The target is methylated-DNA--[protein]-cysteine S-methyltransferase from Verrucomicrobiota.

Target sequence: MPHTLFPTPFGTCGIAWNDQGLTGVQFPEDPPEHTEKRLVTRTGSEGPGEPPPWVRESIADIQSILAGTARSPAKPRLDWSRVGEFQRKVYEAAMRIPPGQTRTYGDLAREVGLGPTGARAVGHAMGTNPWVLLMPCHRVVGANGKLVGFSASGGKHTKSRLLAIEQGDFFA

Starting minibinder: SAELEFYAESARALLRRMERSERRYRERKARKAADGDDDDDDDEEEFESIYKFFAKAFERNLKKFLRLRKEALEAQ

Computed backbone of the complex, before any changes:
Amino acid sequence: MPHTLFPTPFGTCGIAWNDQGLTGVQFPEDPPEHTEKRLVTRTGSEGPGEPPPWVRESIADIQSILAGTARSPAKPRLDWSRVGEFQRKVYEAAMRIPPGQTRTYGDLAREVGLGPTGARAVGHAMGTNPWVLLMPCHRVVGANGKLVGFSASGGKHTKSRLLAIEQGDFFA
Amino acid sequence: SAELEFYAESARALLRRMERSERRYRERKARKAADGDDDDDDDEEEFESIYKFFAKAFERNLKKFLRLRKEALEAQ
Repeated sequence: MPHTLFPTPFGTCGIAWNDQGLTGVQFPEDPPEHTEKRLVTRTGSEGPGEPPPWVRESIADIQSILAGTARSPAKPRLDWSRVGEFQRKVYEAAMRIPPGQTRTYGDLAREVGLGPTGARAVGHAMGTNPWVLLMPCHRVVGANGKLVGFSASGGKHTKSRLLAIEQGDFFA
Repeated sequence: SAELEFYAESARALLRRMERSERRYRERKARKAADGDDDDDDDEEEFESIYKFFAKAFERNLKKFLRLRKEALEAQ
């Protein structure tokens, strides 16, 4: 289970994988040394390695997203065995949200067949997202458009920053 | 070098986005003021937060570019 680090306009990111797919994506941390440590802790990576072509494709997608030149990423190869069946359903629903659009936690809960109280479970799933950017938890927001943050690397401002990157300006 | 070009391009792209977004924000604010709508405290806080985030990224990329350029010149 290797990993690698790569540059982006917002700092050094990390990505990890195995034979089944991507095991994690890590936003830049401050200080930068924490990025690799956090990635290794979350994924159990055994050390650095050369990314195969399908991982390099995901790296390029992340770099394009953060450079403000992206569309939707190509369908990434994710190691789904690392998450539960409920998490997978929620993540697949979130991955259908186009760039520049959002859904509420309640919207996703209804889409996957939960009742009104399912929004908390969806929120928890967003907070445990292993693949930030590629699984677009930032497009899932609270009612009234409030950016209630569940993030692998930041608070409420991480969602608004990622949405601003995707929407071409800060107030789309 | 490819690394040098990456940070130069990243800094330029960030600056262009910041300038465009600030211009759009000023135009929106002026339009709201002309219509008598002055509920802009939440909008200004959000704009400033995002602007600072992009500005920090711009500064990091510019500093990396300048350092790498200096090192390249000293190696010649």

All structures and effects here are computed predictions, and none has been confirmed by experiment.

## Trial 1: R60->M

Q: R60, in the binder's second helix, only grazes target F10. True or false: R60->M changes predicted binding very little.

A: False; predicted binding improves greatly. M60 packs against target F10 and G11. A flexible, uncharged side chain probably suits this nonpolar loop better than arginine does. The variant becomes the working design.

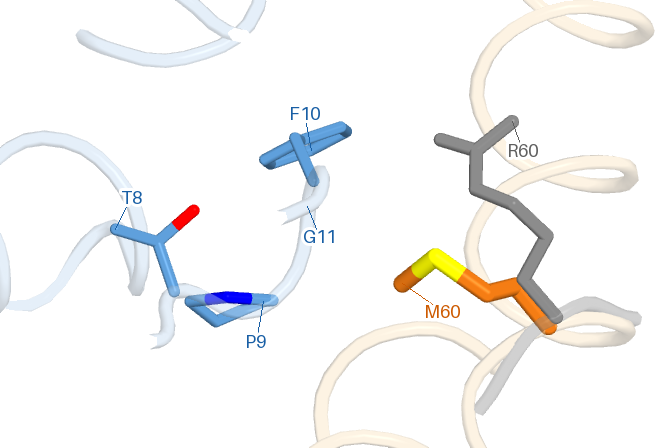
R60->M beside target T8, P9, F10 and G11, with the old side chain gray, the new one orange and target residues blue. In every panel, a dashed line is a polar contact in that particular model; the text counts only contacts that most of the models share.

## Trial 2: L14->A

Q: L14, in the binder's first helix, rests against target F10. Is L14->A likely to gain or lose affinity?

A: It is likely to lose a great deal, and no reliable pose emerges. Alanine is probably too short to cover the aromatic ring as leucine does. L14 stays.

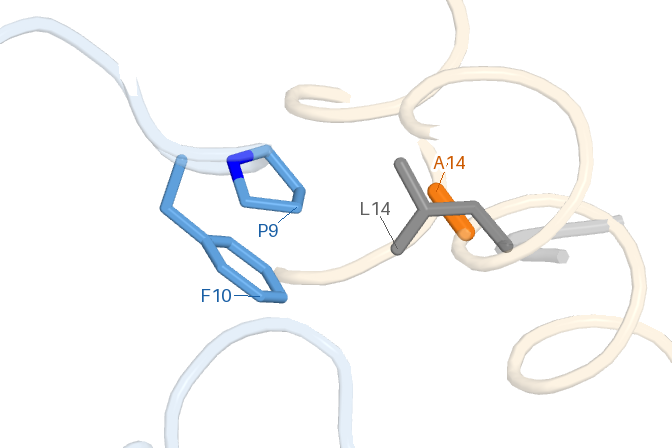
L14->A near target P9 and F10, with the variant laid onto the earlier pose.

## Trial 3: S10->G/R20->Q

Q: In the first helix, binder S10 touches target P9, and R20 forms a salt bridge with target D169. I need a binder at least as good as the working design. Does S10->G/R20->Q clear that bar?

A: No, it is predicted to fall far short and is set aside. G10 makes no lasting contact, Q20 only brushes target G168, and binder R17 loses its backbone hydrogen bonds to target A164 and G168. Glycine may loosen the helix, and glutamine cannot form the salt bridge, so either could be responsible.

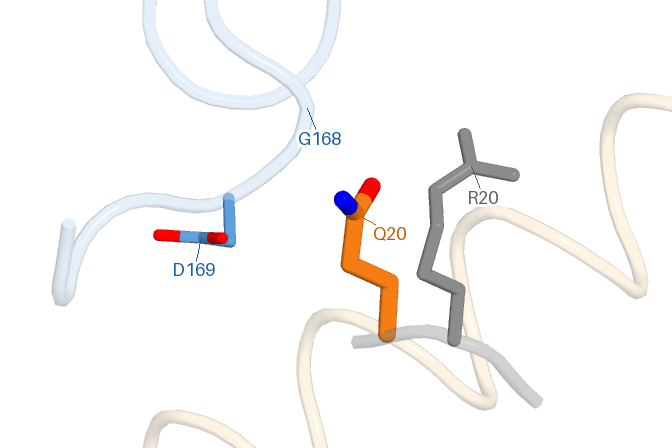
R20->Q beside target G168 and D169.

## Trial 4: E46->P/Y51->L

Q: In the second helix, binder E46 lies against target F171 and Y51 against target F170. Does E46->P/Y51->L gain or lose affinity?

A: Predicted affinity drops sharply, and the binder's placement becomes uncertain. Proline may disturb the helix, while leucine offers less surface than tyrosine, but their effects cannot be separated. Neither edit is kept.

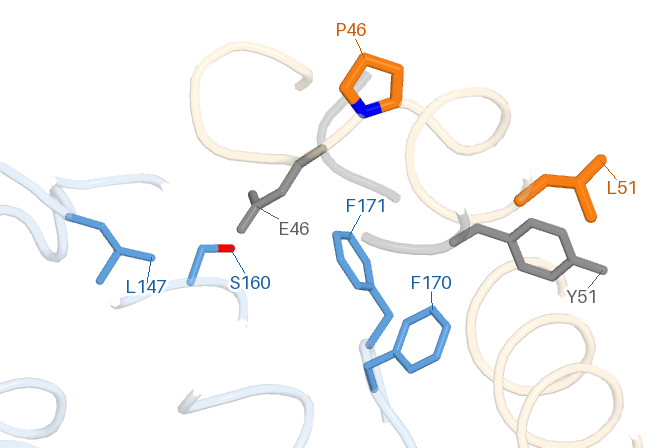
E46->P/Y51->L near target L147, S160, F170 and F171, with the variant laid onto the earlier pose.

## Trial 5: L14->F/I50->E

Q: Binder L14 meets target F10, and I50, in the second helix, meets target A164 and F170. Should I expect L14->F/I50->E to boost binding?

A: No, expect a steep decline. The binder adopts another pose, in which neither new residue holds a steady contact. Glutamate would bring charge into a nonpolar patch, and phenylalanine may be too bulky at position 14. The working design stands.

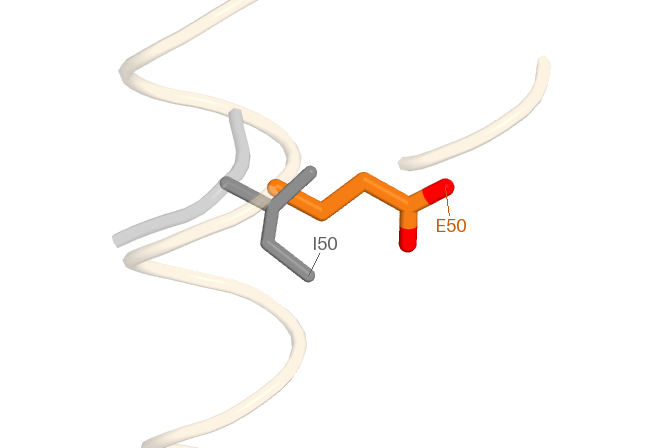
I50->E with the old binder laid onto the new pose and no target residue close enough to draw.

## Trial 6: E46->R/I50->F

Q: Binder E46 contacts target F171, and I50 contacts target A164 and F170. True or false: E46->R/I50->F barely alters predicted binding.

A: False; predicted binding deteriorates badly, and the pair is dropped. F50 keeps the same partners, and R46 lies on target F170. However, binder S21 and Y51 lose F170, and R17 loses its hydrogen bond to target A164. The larger side chains may crowd out their neighbours.

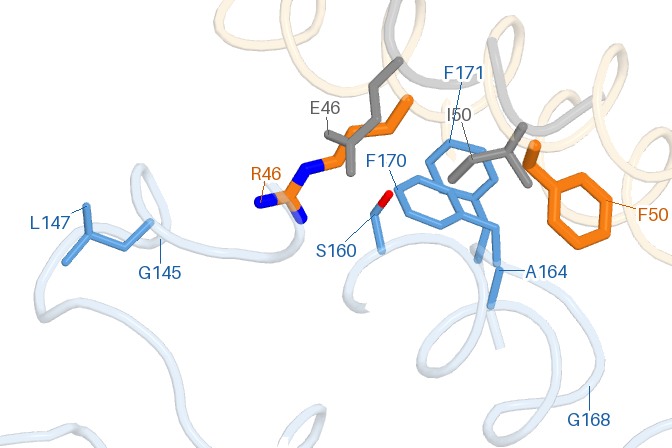
E46->R/I50->F with target L147, S160, A164, F170 and F171.

## Trial 7: S21->R/I50->V

Q: Binder S21, in the first helix, touches target F170 and hydrogen-bonds to its backbone. I50 sits against target A164 and F170. Is S21->R/I50->V likely to gain or lose affinity?

A: A large loss is likely, with no dependable pose. Arginine may not fit where serine does, and valine may leave a gap beside F170, though neither is tested alone. Both are discarded.

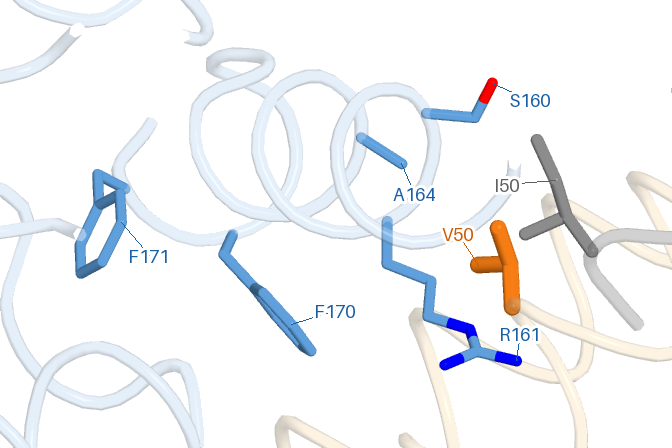
I50->V near target S160, R161, A164, F170 and F171.

## Trial 8: R24->I/E46->L

Q: Binder R24, in the first helix, forms a salt bridge with target D169 and touches target A172, while E46 lies on target F171. Is R24->I/E46->L at least as good as the working design?

A: Yes, it roughly matches it in predicted binding. Both new side chains pack against target F170 and F171, and L46 also reaches target H157 and S160. The added nonpolar contact may offset the lost salt bridge. Without a clear gain, the working design is unchanged.

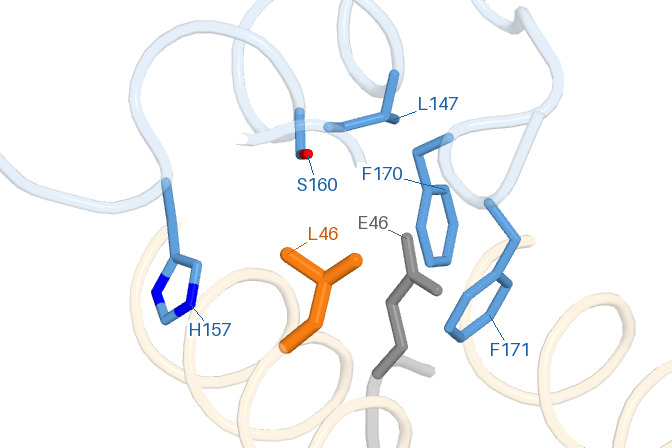
E46->L beside target L147, H157, S160, F170 and F171.

## Trial 9: E46->L/F53->W

Q: In the second helix, binder E46 touches target F171, and F53 nestles among target F10, R161 and I165. Does E46->L/F53->W gain or lose affinity?

A: It is predicted to gain. L46 contacts target H157 and F171, while W53 keeps the old partners and adds target F27. The larger ring may fill this hollow better, and leucine plausibly suits its aromatic neighbours, but neither edit can claim the credit alone. The gain comes even though binder R20 loses its salt bridge to target D169. Both edits enter the working design.

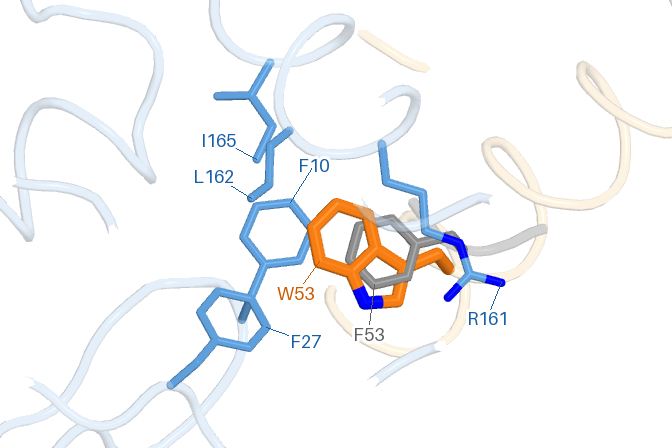
F53->W among target F10, F27, R161, L162 and I165.

## Trial 10: R28->Y/M60->R

Q: Binder R28, in the first helix, leans on target F171, and M60 on target F10 and G11. Should I expect R28->Y/M60->R to strengthen binding?

A: No, expect a decline. Y28 still touches F171, but R60 has no stable contact, and binder S21 and F47 lose target F170. Undoing the edit from trial 1 probably explains at least part of the drop. Neither edit is carried forward.

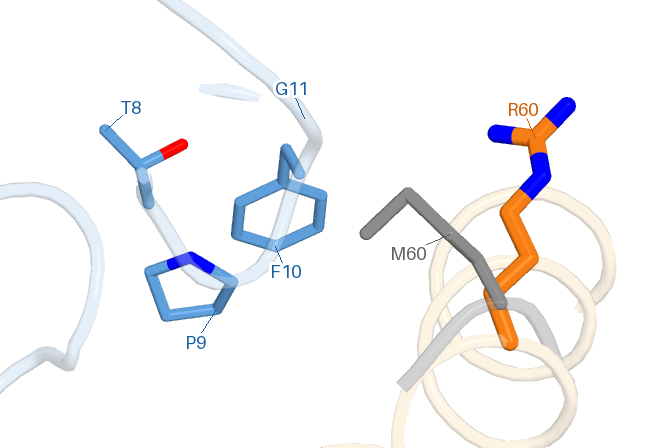
M60->R beside target T8, P9, F10 and G11.

## Trial 11: S21->H/R28->Y

Q: Binder S21 rests on target F170 and R28 on target F171. True or false: S21->H/R28->Y has little effect on predicted binding.

A: False; predicted binding weakens. H21 only skims F171, while Y28 keeps that contact. Binder R31 gains hydrogen bonds to the backbone at the target's tail, but binder F47 loses target F170 and F54 loses target I165. The lost packing may outweigh the new bonds. The pair is set aside.

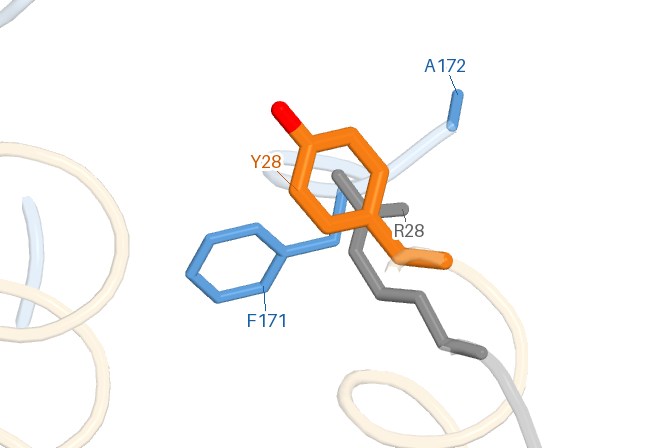
R28->Y beside target F171 and A172.

## Trial 12: S21->H

Q: Binder S21 contacts target F170. Is S21->H by itself likely to gain or lose affinity?

A: It is likely to lose affinity. H21 packs on target F171 instead, and target F170 trades its contact with binder F47 for one with L46. Histidine's bulk may shift the target's tail. This edit alone could account for the decline in trial 11, leaving the role of Y28 unclear. S21 stays.

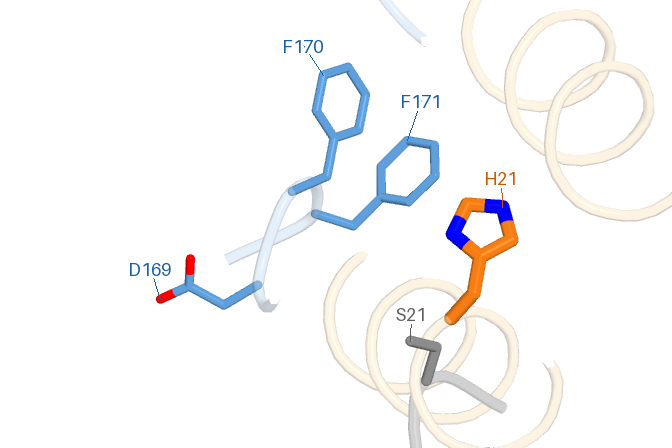
S21->H beside target D169, F170 and F171.

## Trial 13: R20->S/N61->H

Q: Binder R20 hydrogen-bonds to the backbone of target G168, and N61, in the second helix, to that of target P9. Does R20->S/N61->H at least equal the working design?

A: No, it falls far short in the prediction, and no trustworthy pose is found. Serine is probably too short to replace arginine, and histidine may not reproduce asparagine's bonding geometry. Either loss could matter, and both original residues remain.

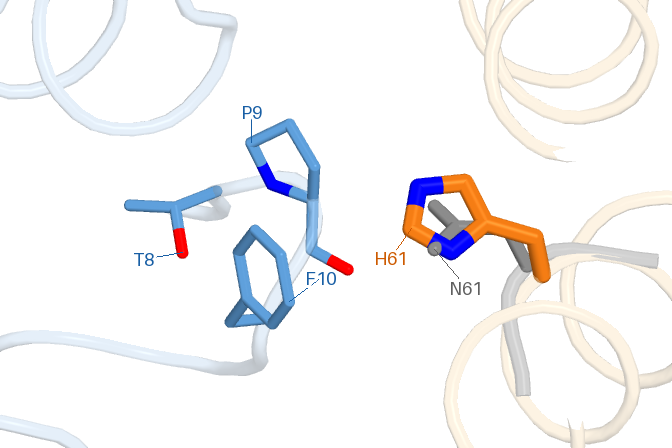
N61->H near target T8, P9 and F10, with the variant laid onto the earlier pose.

## Trial 14: R17->Y/S49->N

Q: Binder R17, in the first helix, hydrogen-bonds to the backbone of target I165. S49, in the second, hydrogen-bonds to target H157 and R161. Does R17->Y/S49->N gain or lose affinity?

A: It gains predicted affinity. Y17 packs against target F10 and I165 and hydrogen-bonds to the backbone of target L66 and G68. N49 touches H157 and keeps the bond to R161. Binder A13 now reaches target A67, and R20 bonds to the backbone of target A164, though S21 loses target F170. Tyrosine's nonpolar ring and polar tip seem well matched to this spot, but N49 may contribute too. Both edits join the working design.

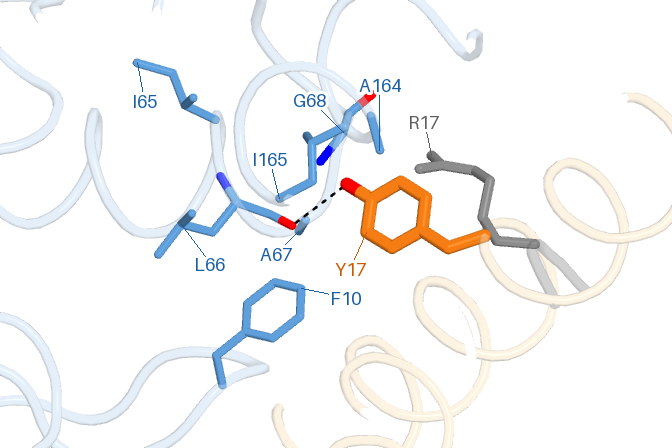
R17->Y among target F10, L66, A67, G68, A164 and I165.

## Trial 15: L14->T

Q: Binder L14 now lies against both P9 and F10 of the target. Should I expect L14->T to boost binding?

A: No, expect a severe decline, with no convincing pose. Threonine is shorter and more polar than leucine and, like alanine, probably leaves this loop poorly covered. L14 is retained.

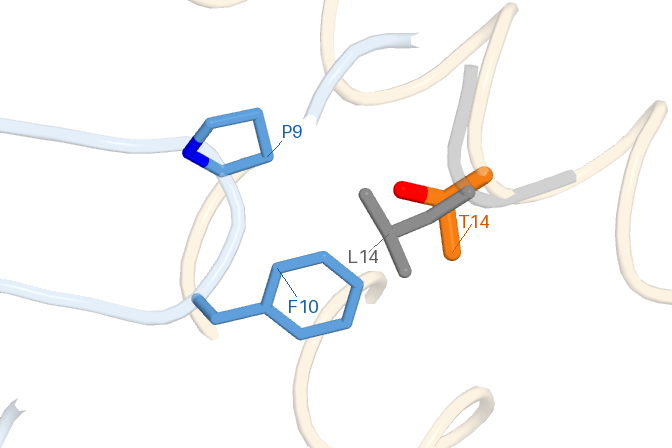
L14->T near target P9 and F10, with the variant laid onto the earlier pose.

## Trial 16: S21->H

Q: Binder S21 now has no consistent contact with the target. True or false: S21->H changes predicted binding very little.

A: True. H21 packs against target F170 and F171 without a clear benefit. Unlike in trial 12, serine has no contact to give up, which may explain why the same edit is now tolerated. It is not adopted.

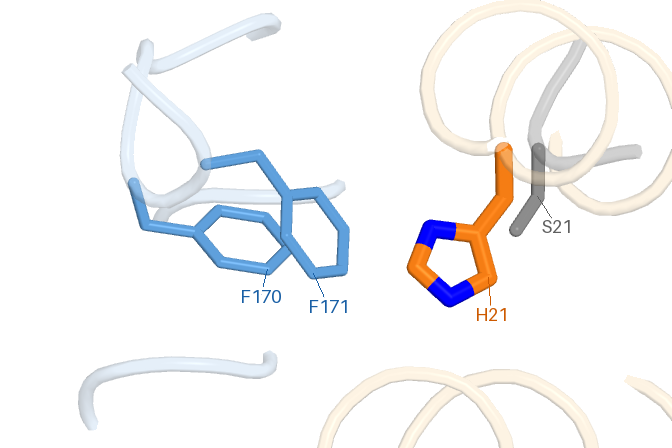
S21->H beside target F170 and F171.

## The design and its target

The best design is the one from trial 14, carrying R17->Y/E46->L/S49->N/F53->W/R60->M. It is predicted to bind far better than the starting design, with a confidently modelled interface.

Final sequence: SAELEFYAESARALLRYMERSERRYRERKARKAADGDDDDDDDEELFENIYKWFAKAFEMNLKKFLRLRKEALEAQ

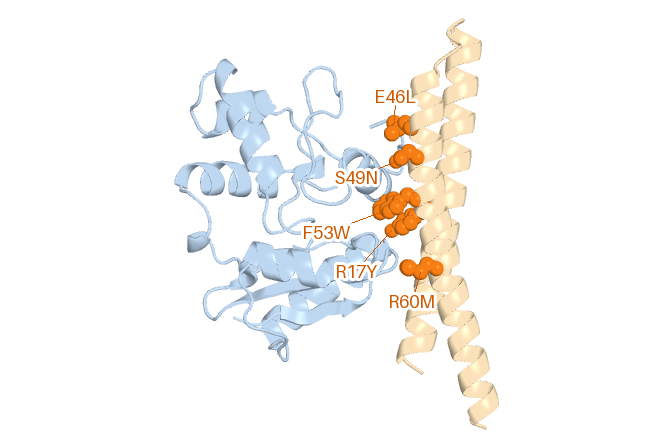
The final complex, with the target pale blue, the binder pale orange and side chains that differ from the start as orange spheres.

The predictions favor nonpolar cover around target P9 and F10, supplied by binder L14, Y17, W53, F54, A57 and M60. The clearest evidence comes from single edits: methionine is much preferred to arginine at position 60, and leucine to alanine or threonine at 14.

Along the target's last helix and its F170 and F171 tail, they favor medium-sized hydrophobic side chains, as in binder L46 and I50. At the edges, binder Y17, R20 and N61 supply hydrogen bonds to the target backbone, and N49 bonds to target R161. Salt bridges to target D169 appear dispensable.

The predictions argue against shrinking binder L14 or restoring R60, and histidine at 21 brings no gain. Replacing I50, R20 or N61, or putting proline or glycine in the contacting helices, also looks risky, although those edits are seen only in pairs.